# A nanobody against an archaeal TRASH domain protein

A tyrosine on one of the target's strands stood out at this binding site, offering both an aromatic ring to pack against and polar groups for hydrogen bonds. The target was a protein from the DPANN group of archaea containing a TRASH transcription regulator C-terminal domain, and the binder was a nanobody of 119 residues.

Target sequence: MQVESKYVCMINNNLYDSVQIPVEVNGLTYYGCCMGCKAKLENDPSSRVSIDPISGNQVDKAIAIIGADSKKNVYYFESVENLNSYNGN

Starting nanobody: QVKLEESGGGLVQAGRSLRLSCAASEHGFDPEVQGWFRQAPGKERESVAVINLRRDKPSYADSVKGRFTISRDNAKKTLYLQMNSLKPEDTAVYYCAAIFHGGGGQVSWGQGTQVTVSS

Predicted starting complex, target first:
Amino acid sequence: MQVESKYVCMINNNLYDSVQIPVEVNGLTYYGCCMGCKAKLENDPSSRVSIDPISGNQVDKAIAIIGADSKKNVYYFESVENLNSYNGN
Amino acid sequence: QVKLEESGGGLVQAGRSLRLSCAASEHGFDPEVQGWFRQAPGKERESVAVINLRRDKPSYADSVKGRFTISRDNAKKTLYLQMNSLKPEDTAVYYCAAIFHGGGGQVSWGQGTQVTVSS
């Protein structure tokens, strides 16, 4: 299921009920659940990227299409098409 | 937390071969995607070769297609990258990476292994 980035902690890669802390890095907006998560997003470039599980390409979490599973784990995709393929298992 | 460890890097002459290995620390580890990435000095990290276990078909960057082969030993949970016909432009730190079903979009990265190809 596609979700909005503002409800995601991009360090824990989980969906939450509340809006998370916005983190600005180089003109892009990321989200974290705590000040430690904010600091990691600011200081660790690897925390700002994931891999699309369909294509295998690296994606930036700030611009990715984000999907959540029933256990509130989030995944990052290059496209809605890839998200739909992942959910269609 | 799964730890990934690369090995097999080094200095080699152009035209020669290397094989990189990536091992996981946990025996019950079930990756969704595994792959090799590389980062040359001053450049962004790029995908080199990827296996998606859901689709069971590897993909390769155009720059390495026909020269590199990704493979895995399912019994040992070890990922390999066979690098043939190496070129100076292949010089980079090579990283293995994985994401796991049910673990969200968290990427487990290795610490990297240096590959240097001299002319």
């Amino acid at each position: 299921m596609q979700v909005e980035s503002k409800y995601v902690c991009m360090i824990n890669n989980n969906l939450y009920d509340s809006v998370q802390i916005p983190v600005e890095v180089n003109g892009l907006t990321y989200y974290g659940c705590c000040m430690g998560c904010k600091a990691k997003l600011e200081n660790d470039p690897s925390s700002r990227v994931s891999i699309d599980p369909i294509s295998g390409n690296q994606v930036d979490k700030a611009i990715a299409i984000i999907g959540a599973d029933s256990k509130k784990n989030v995944y990052y995709f290059e496209s809605v098409e890839n998200l739909n393929s992942y959910n269609g298992n | 937390q799964v730890k990934l460890e690369e090995s097999g890097g080094g200095l080699v002459q152009a035209g020669r071969s290397l094989r990189l290995s990536c091992a996981a620390s946990e025996h019950g580890f079930d990756p969704e995607v595994q792959g090799w990435f590389r980062q040359a000095p001053g450049k962004e990290r790029e995908s080199v070769a990827v296996i998606n276990l859901r689709r069971d078909k590897p993909s390769y960057a155009d720059s390495v297609k026909g020269r590199f082969t990704i493979s895995r030993d399912n019994a040992k949970k070890t990922l390999y990258l066979q690098m043939n016909s190496l070129k100076p432009e292949d010089t980079a730190v090579y990283y293995c990476a994985a994401i796991f079903h049910g673990g969200g979009g968290q990427v487990s990265w290795g610490q990297g292994t240096q590959v240097t190809v001299s002319s």

All structures and outcomes here were computed, so stronger and weaker refer to predictions rather than measured affinities. Residues are numbered sequentially along each chain, not by an antibody scheme.

That tyrosine was the target's Tyr75. At the start, a run of glycines in the nanobody's CDR3 hydrogen-bonded along the strand carrying it, while Phe37, Ile99 and Val107 gathered around the target's Ile51. CDR1 and CDR2 met the target's Pro53 to Gly56 stretch and its helical Tyr86. Each trial made substitutions in the incumbent, the best design up to that point, and was compared with it.

## The CDR3 glycines and the surrounding loops

Trial 1 put arginine in place of Asn52 and serine in place of Gly105, and predicted binding was much weaker. Asn52 had hydrogen-bonded to the backbone of the target's Pro53 and Ile54, and the Gly105 backbone to the target's Ser50 and Val74. Both polar anchors changed together, and the variant had no reliable pose to show which mattered.

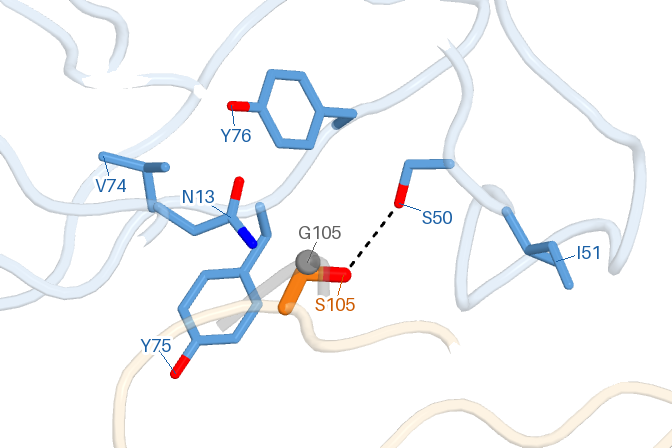
Serine in place of Gly105 near the target's Ser50, Val74 and Tyr75, with the old side chain in gray, the new in orange and target residues in blue. These views use one predicted model apiece and draw its polar contacts as dashes; the text follows the consensus of the predictions, so the two can differ.

With tyrosine in place of Glu32 and glycine in place of Ala97, trial 2 gave weaker predicted binding. Glu32 had rested against the target's Tyr86, and Ala97 had grazed its Ile51. The new placement was uncertain, but the ring may have fitted poorly, or glycine may have loosened the base of CDR3.

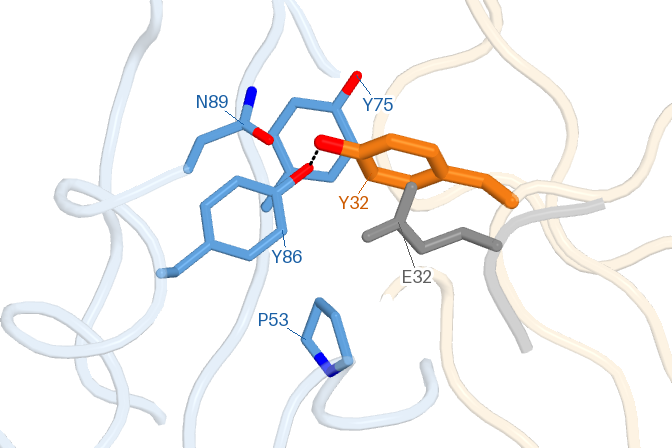
Tyrosine in place of Glu32, with the target's Pro53, Tyr75 and Tyr86.

Trial 3 introduced glutamate in place of Gly103 and aspartate in place of Gly105. Predicted binding became far weaker, and no dependable complex emerged. Gly103 had only brushed the target's Tyr75, but Gly105 lay close against the strand, where a carboxylate would probably be costly to strip of water.

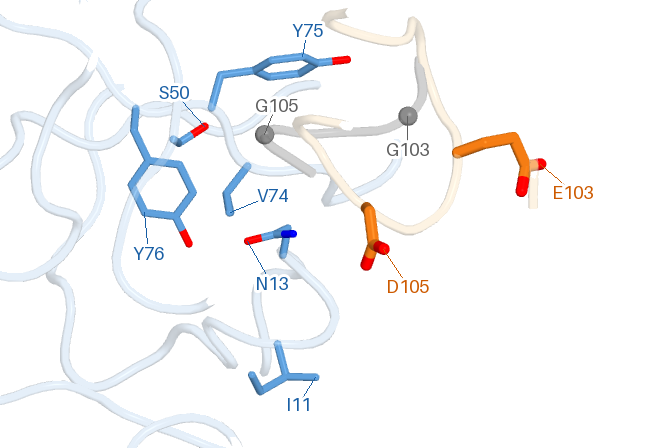
Aspartate at 105 and glutamate at 103, laid onto the earlier pose beside the target's Ser50, Val74 and Tyr75.

Phenylalanine in place of Ser59, tryptophan in place of Phe100 and isoleucine in place of Gly105 made predicted binding weaker in trial 4. Ser59 and Phe100 had been marginal contacts, with the target's Ser55 and Tyr75 respectively. Branched isoleucine may have hindered the backbone bonds at 105, although the pose was too uncertain to tell.

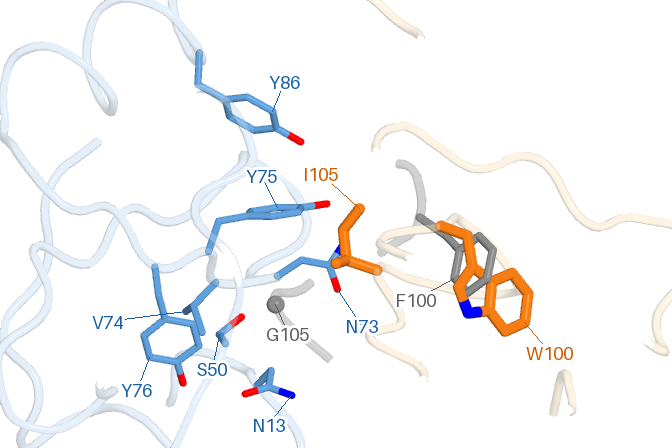
Isoleucine at 105 and tryptophan at 100, laid onto the earlier pose with the target's Ser50, Val74 and Tyr75.

## CDR1 and CDR2 beside the target's loop and helix

Trial 5 had arginine in place of Glu32, leucine in place of Asn52 and leucine in place of Arg55. Predicted binding was weaker, with no settled pose. A leucine side chain cannot make the hydrogen bonds that Asn52 had made to the target's backbone, which is one plausible cause. The trial also reversed a charge beside the target's Tyr86 and removed another near its Ile54.

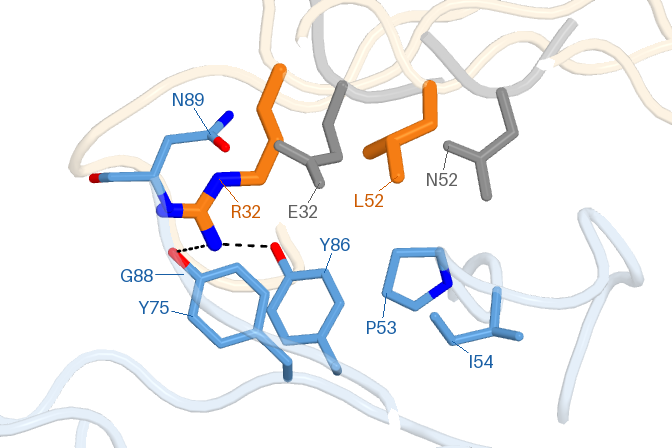
Arginine at 32 and leucine at 52, with the target's Pro53, Ile54 and Tyr86.

In trial 6, proline in place of Arg54 and isoleucine in place of Gly105 left predicted binding much weaker. Arg54 had lain on the target's Tyr86 and hydrogen-bonded to its Asn89. Proline lacks that reach and constrains the backbone, so either substitution could explain why the model found no convincing placement.

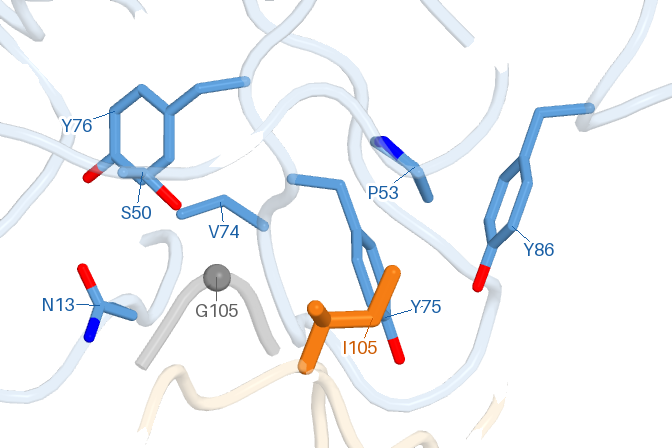
Isoleucine in place of Gly105, laid onto the earlier pose near the target's Ser50, Val74 and Tyr75.

## CDR3 along the target's strands

Trial 7 combined histidine in place of Ser59 with phenylalanine in place of Gly105, for far weaker predicted binding. The pose was unresolved. Since Ser59 had scarcely reached the target, the likelier problem was a large ring where glycine had nestled against the target's Ser50 and Val74.

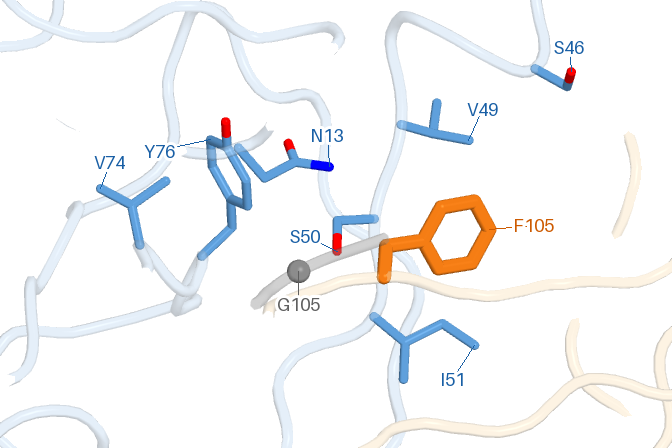
Phenylalanine in place of Gly105, laid onto the earlier pose among the target's Ser50, Ile51 and Val74.

Glycine in place of Glu32 and tyrosine in place of Gly104 also made predicted binding much weaker, in trial 8. The first removed a side chain from the target's Tyr86, and the second altered a residue whose backbone bonded to its Tyr75. Without a trustworthy structure, the two effects could not be separated.

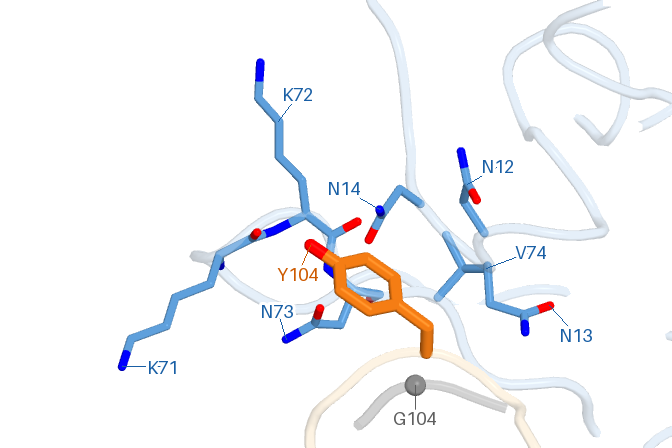
Tyrosine in place of Gly104, laid onto the earlier pose near the target's Asn12, Asn13 and Asn73.

Trial 9 used serine in place of both Ala97 and Val107, and predicted binding turned out far weaker. Val107 had packed against the target's Ser50 and Ile51, with Ala97 at the fringe. No firm pose resulted, perhaps because hydroxyl groups are poor partners for an isoleucine.

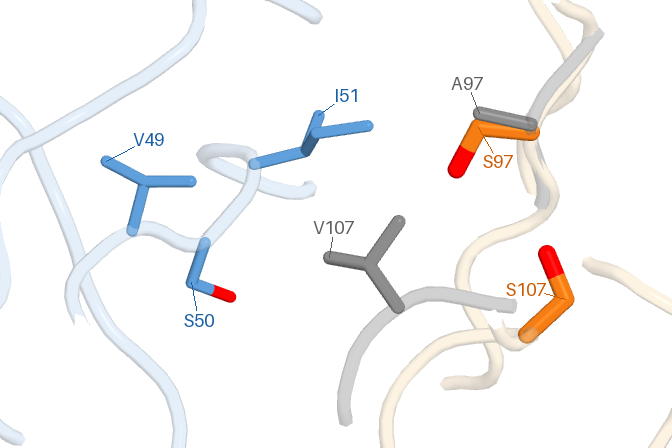
Serines at 107 and 97, laid onto the earlier pose beside the target's Val49, Ser50 and Ile51.

Leucine in place of Gly104 and methionine in place of Val107 gave much weaker predicted binding in trial 10. Methionine kept position 107 nonpolar but lengthened it, while leucine reduced the backbone freedom at 104. Either might have disturbed the fit of CDR3, and the binder could not be placed reliably.

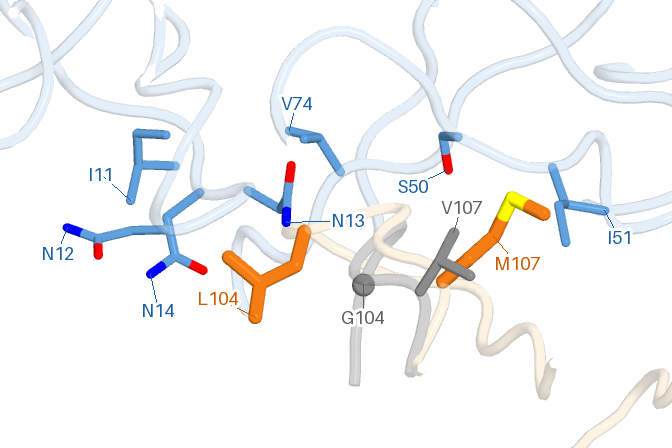
Leucine at 104 and methionine at 107, laid onto the earlier pose with the target's Asn13, Ser50 and Ile51.

## Around the target's two tyrosines

Trial 11 put leucine in place of Glu32 and arginine in place of Asn52. Predicted binding was stronger, and this design became the incumbent. Glutamate had touched only the target's Tyr86, whereas leucine packed on both Tyr75 and Tyr86, a natural setting for a nonpolar side chain. Arg52 kept the hydrogen bond to the target's Ile54 backbone but not the one to Pro53, and the binder's Val33 gained contact with the target's Ile51. The gain belonged to the pair, though it showed that Arg52, also present in trial 1, could be accommodated.

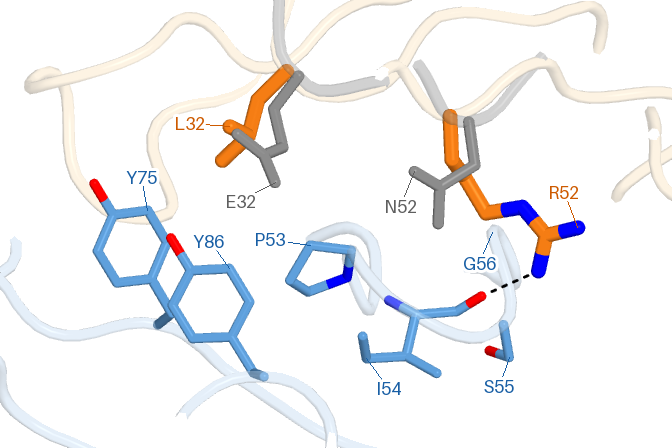
Arginine at 52 and leucine at 32, with the target's Pro53, Ile54, Tyr75 and Tyr86.

Trial 12 brought phenylalanine in place of Leu32, arginine in place of Gly104 and phenylalanine in place of Gly105. Predicted binding was far weaker. Three larger residues now occupied positions that had met the target's tyrosines and the Val74 backbone. Crowding was plausible, but there was no credible pose to confirm it.

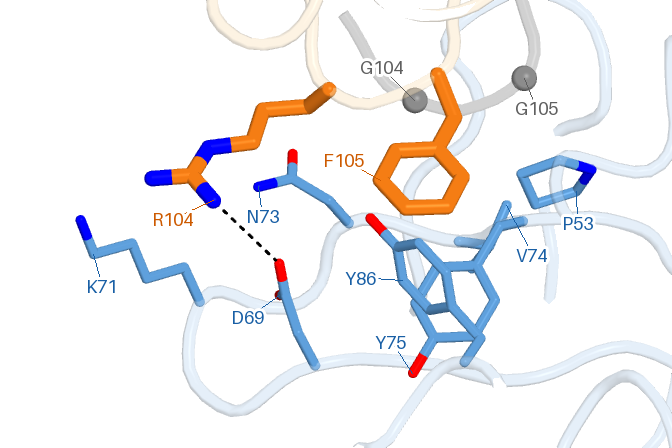
Phenylalanine at 105 and arginine at 104, with the target's Asn73, Val74 and Tyr75.

With isoleucine in place of Arg54 and serine in place of Gly105, predicted binding in trial 13 was much weaker. In the incumbent, Arg54 packed on the target's Tyr86 and bonded to its backbone. Isoleucine could not supply that bond, serine added bulk against the strand, and the complex was left ill defined.

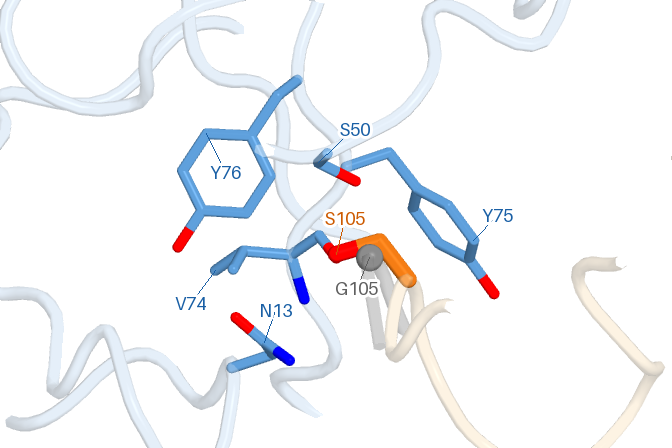
Serine in place of Gly105, beside the target's Ser50, Val74 and Tyr75.

## CDR3 between the target's Ile51 and Asn13

Trial 14 paired lysine in place of His101 with serine in place of Gly105, giving far weaker predicted binding and no clear placement. His101 had made no lasting contact with the target. That pointed tentatively to serine suiting this version of the loop poorly.

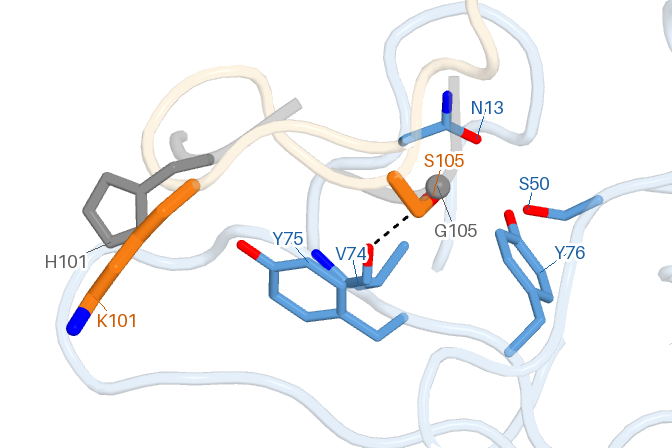
Serine at 105 and lysine at 101, with the target's Asn13, Ser50, Val74 and Tyr75.

Trial 15 put isoleucine in place of Arg54, leucine in place of Ile99 and serine in place of Gly105. Predicted binding was much stronger, and all three were carried forward. Leu99 kept the contact with the target's Ile51 and also reached Pro53. Ser105 hydrogen-bonded to the target's Asn13 and Val74 backbone and packed on Tyr75, while the binder's Ile54 left Tyr86 for the target's own Ile54.

Elsewhere, Val33, Ser47 and Gly103 gained contacts with the target's Gly56, Asn57 and Asn73 respectively, while Gly104 lost its bond to Tyr75 and Gln106 its bond to Asn13. Only Leu99 separated this design from trial 13, so it made the difference in this background. Moving the branch point one carbon outward may have reseated CDR3 so that serine could fit.

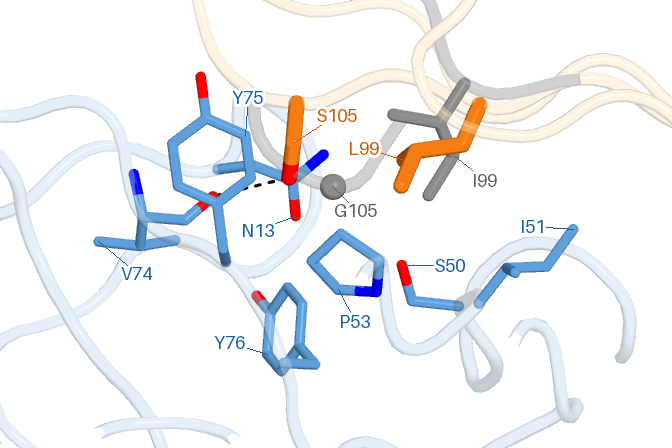
Serine at 105 and leucine at 99, with the target's Asn13, Ile51, Pro53, Val74 and Tyr75.

Glutamine in place of Gly104 and leucine in place of Ser105 made predicted binding far weaker in trial 16. Leu105 still met the target's Asn13 and Tyr75 but, having no hydroxyl, did not bond to the Val74 backbone. Gln104 merely skimmed the target's Ile11 and Asn12, and the backbone bonds from 103 and 104 to the target's Asn73 both disappeared. CDR3 had apparently lost much of its hold on the strand.

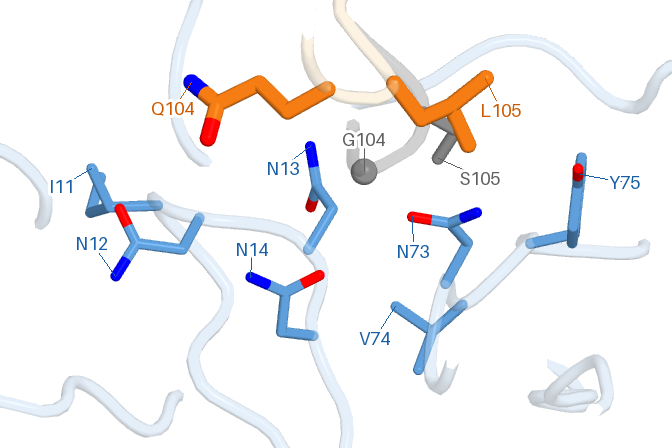
Leucine at 105 and glutamine at 104, with the target's Asn12, Asn13, Asn73 and Val74.

In trial 17, lysine in place of His101 and phenylalanine in place of Gly104 gave stronger predicted binding and a new incumbent. Lys101 touched the target's Tyr75 less than histidine had, and Phe104 exchanged a backbone bond to Asn73 for a glancing contact with Asn12. Gly103 gained a backbone bond to the target's Asn13, but Val107 no longer packed on Ile51. These contacts did not readily explain the gain.

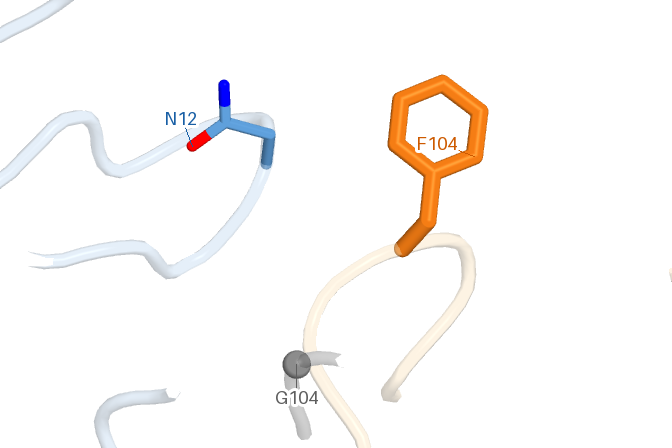
Phenylalanine in place of Gly104 near the target's Asn12, with the old binder laid onto the new pose.

## The target's Ile51 to Gly56 stretch

Trial 18 had glycine in place of Arg52, leucine in place of Gly103 and proline in place of Phe104. Predicted binding was much weaker. Position 52 lost its bond to the target's Ile54 backbone, and position 103 its bonds to Asn13 and Asn73, while Pro104 stayed peripheral. Val33 also came away from the target's Ile51, Pro53 and Gly56. New contacts from the binder's Ile54 and Ser105 seemingly could not offset losses across all three loops.

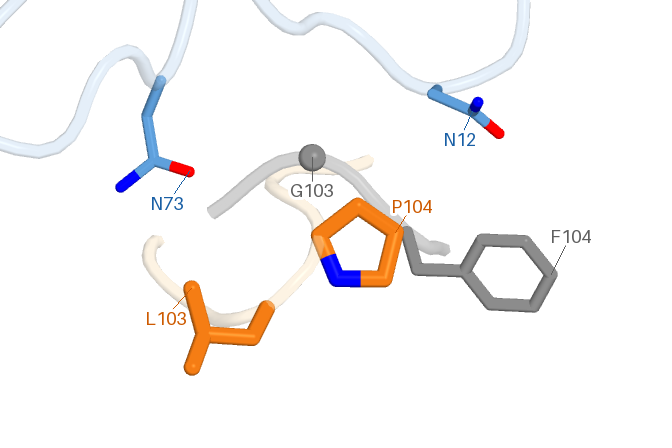
Leucine at 103 and proline at 104 near the target's Asn12 and Asn73, with the old binder laid onto the new pose.

Lysine in place of Arg55 and aspartate in place of Leu99 left predicted binding far weaker in trial 19. Position 55 was marginal before and after. Asp99, however, only grazed the target's Ser50 and Ile51, where leucine had covered Ile51 and Pro53. Despite some new contacts nearby, Gly102 and Gly103 lost backbone bonds to the target's Tyr75 and Asn13. A charge on this nonpolar patch was the likelier cause.

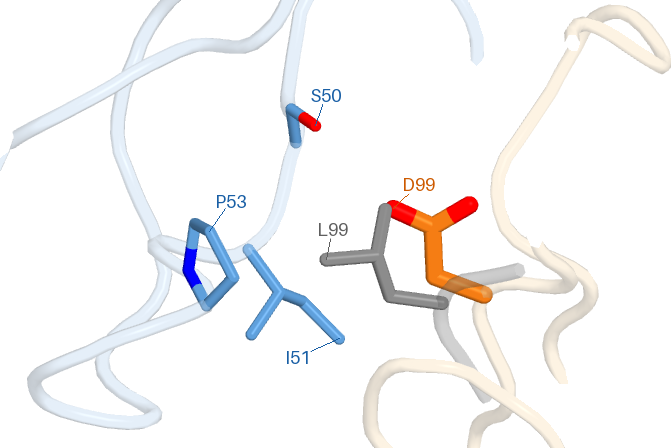
Aspartate in place of Leu99, with the target's Ser50, Ile51 and Pro53.

## The whole interface

The best design was that of trial 17, with a confidently modelled interface and much stronger predicted binding than the start. It carried Leu32, Arg52, Ile54, Leu99, Lys101, Phe104 and Ser105.

Final nanobody: QVKLEESGGGLVQAGRSLRLSCAASEHGFDPLVQGWFRQAPGKERESVAVIRLIRDKPSYADSVKGRFTISRDNAKKTLYLQMNSLKPEDTAVYYCAALFKGGFSQVSWGQGTQVTVSS

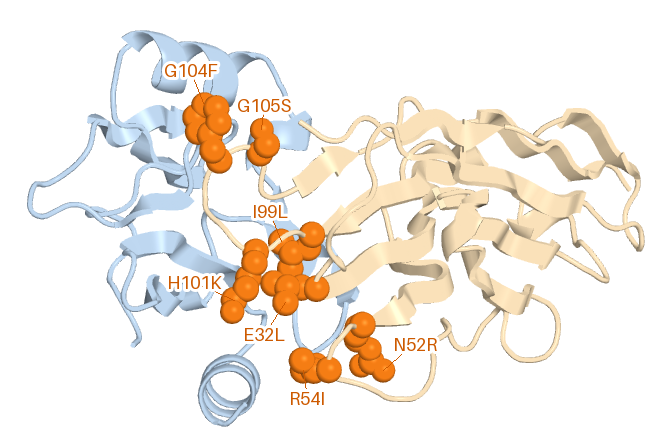
The whole final complex, with the target in pale blue, the binder in pale orange and side chains differing from the start as orange spheres.

The predictions favored nonpolar cover for the target's Ile51 and Pro53, supplied by the binder's Val33 and Leu99, with framework Phe37 and Trp109 also on Ile51. Leu99 had the most direct support of any substitution. Leucine at 32 suited the target's Tyr75, and isoleucine at 54 met the target's Ile54.

Around that patch, the models favored hydrogen bonds. Arg52 reached the target's Ile54 backbone, and framework Arg45 and Ser47 reached its Gln58 and Asn57. The backbones of Gly102 and Gly103 bound the target's Tyr75, Asn73 and Asn13. In the final pose, Gln106 rather than Ser105 bonded to the target's Val74 and packed on Asn13 and Tyr75.

The predictions argued for keeping glycine at 103, valine at 107 and a hydrogen-bonding side chain at 52, and against a charge at 99 or anything larger than serine at 105. Those substitutions always came with others, so each warning is an inference. Context mattered too: Ser105 was favored only alongside Leu99, and phenylalanine was the only replacement at 104 to appear in a design with stronger predicted binding.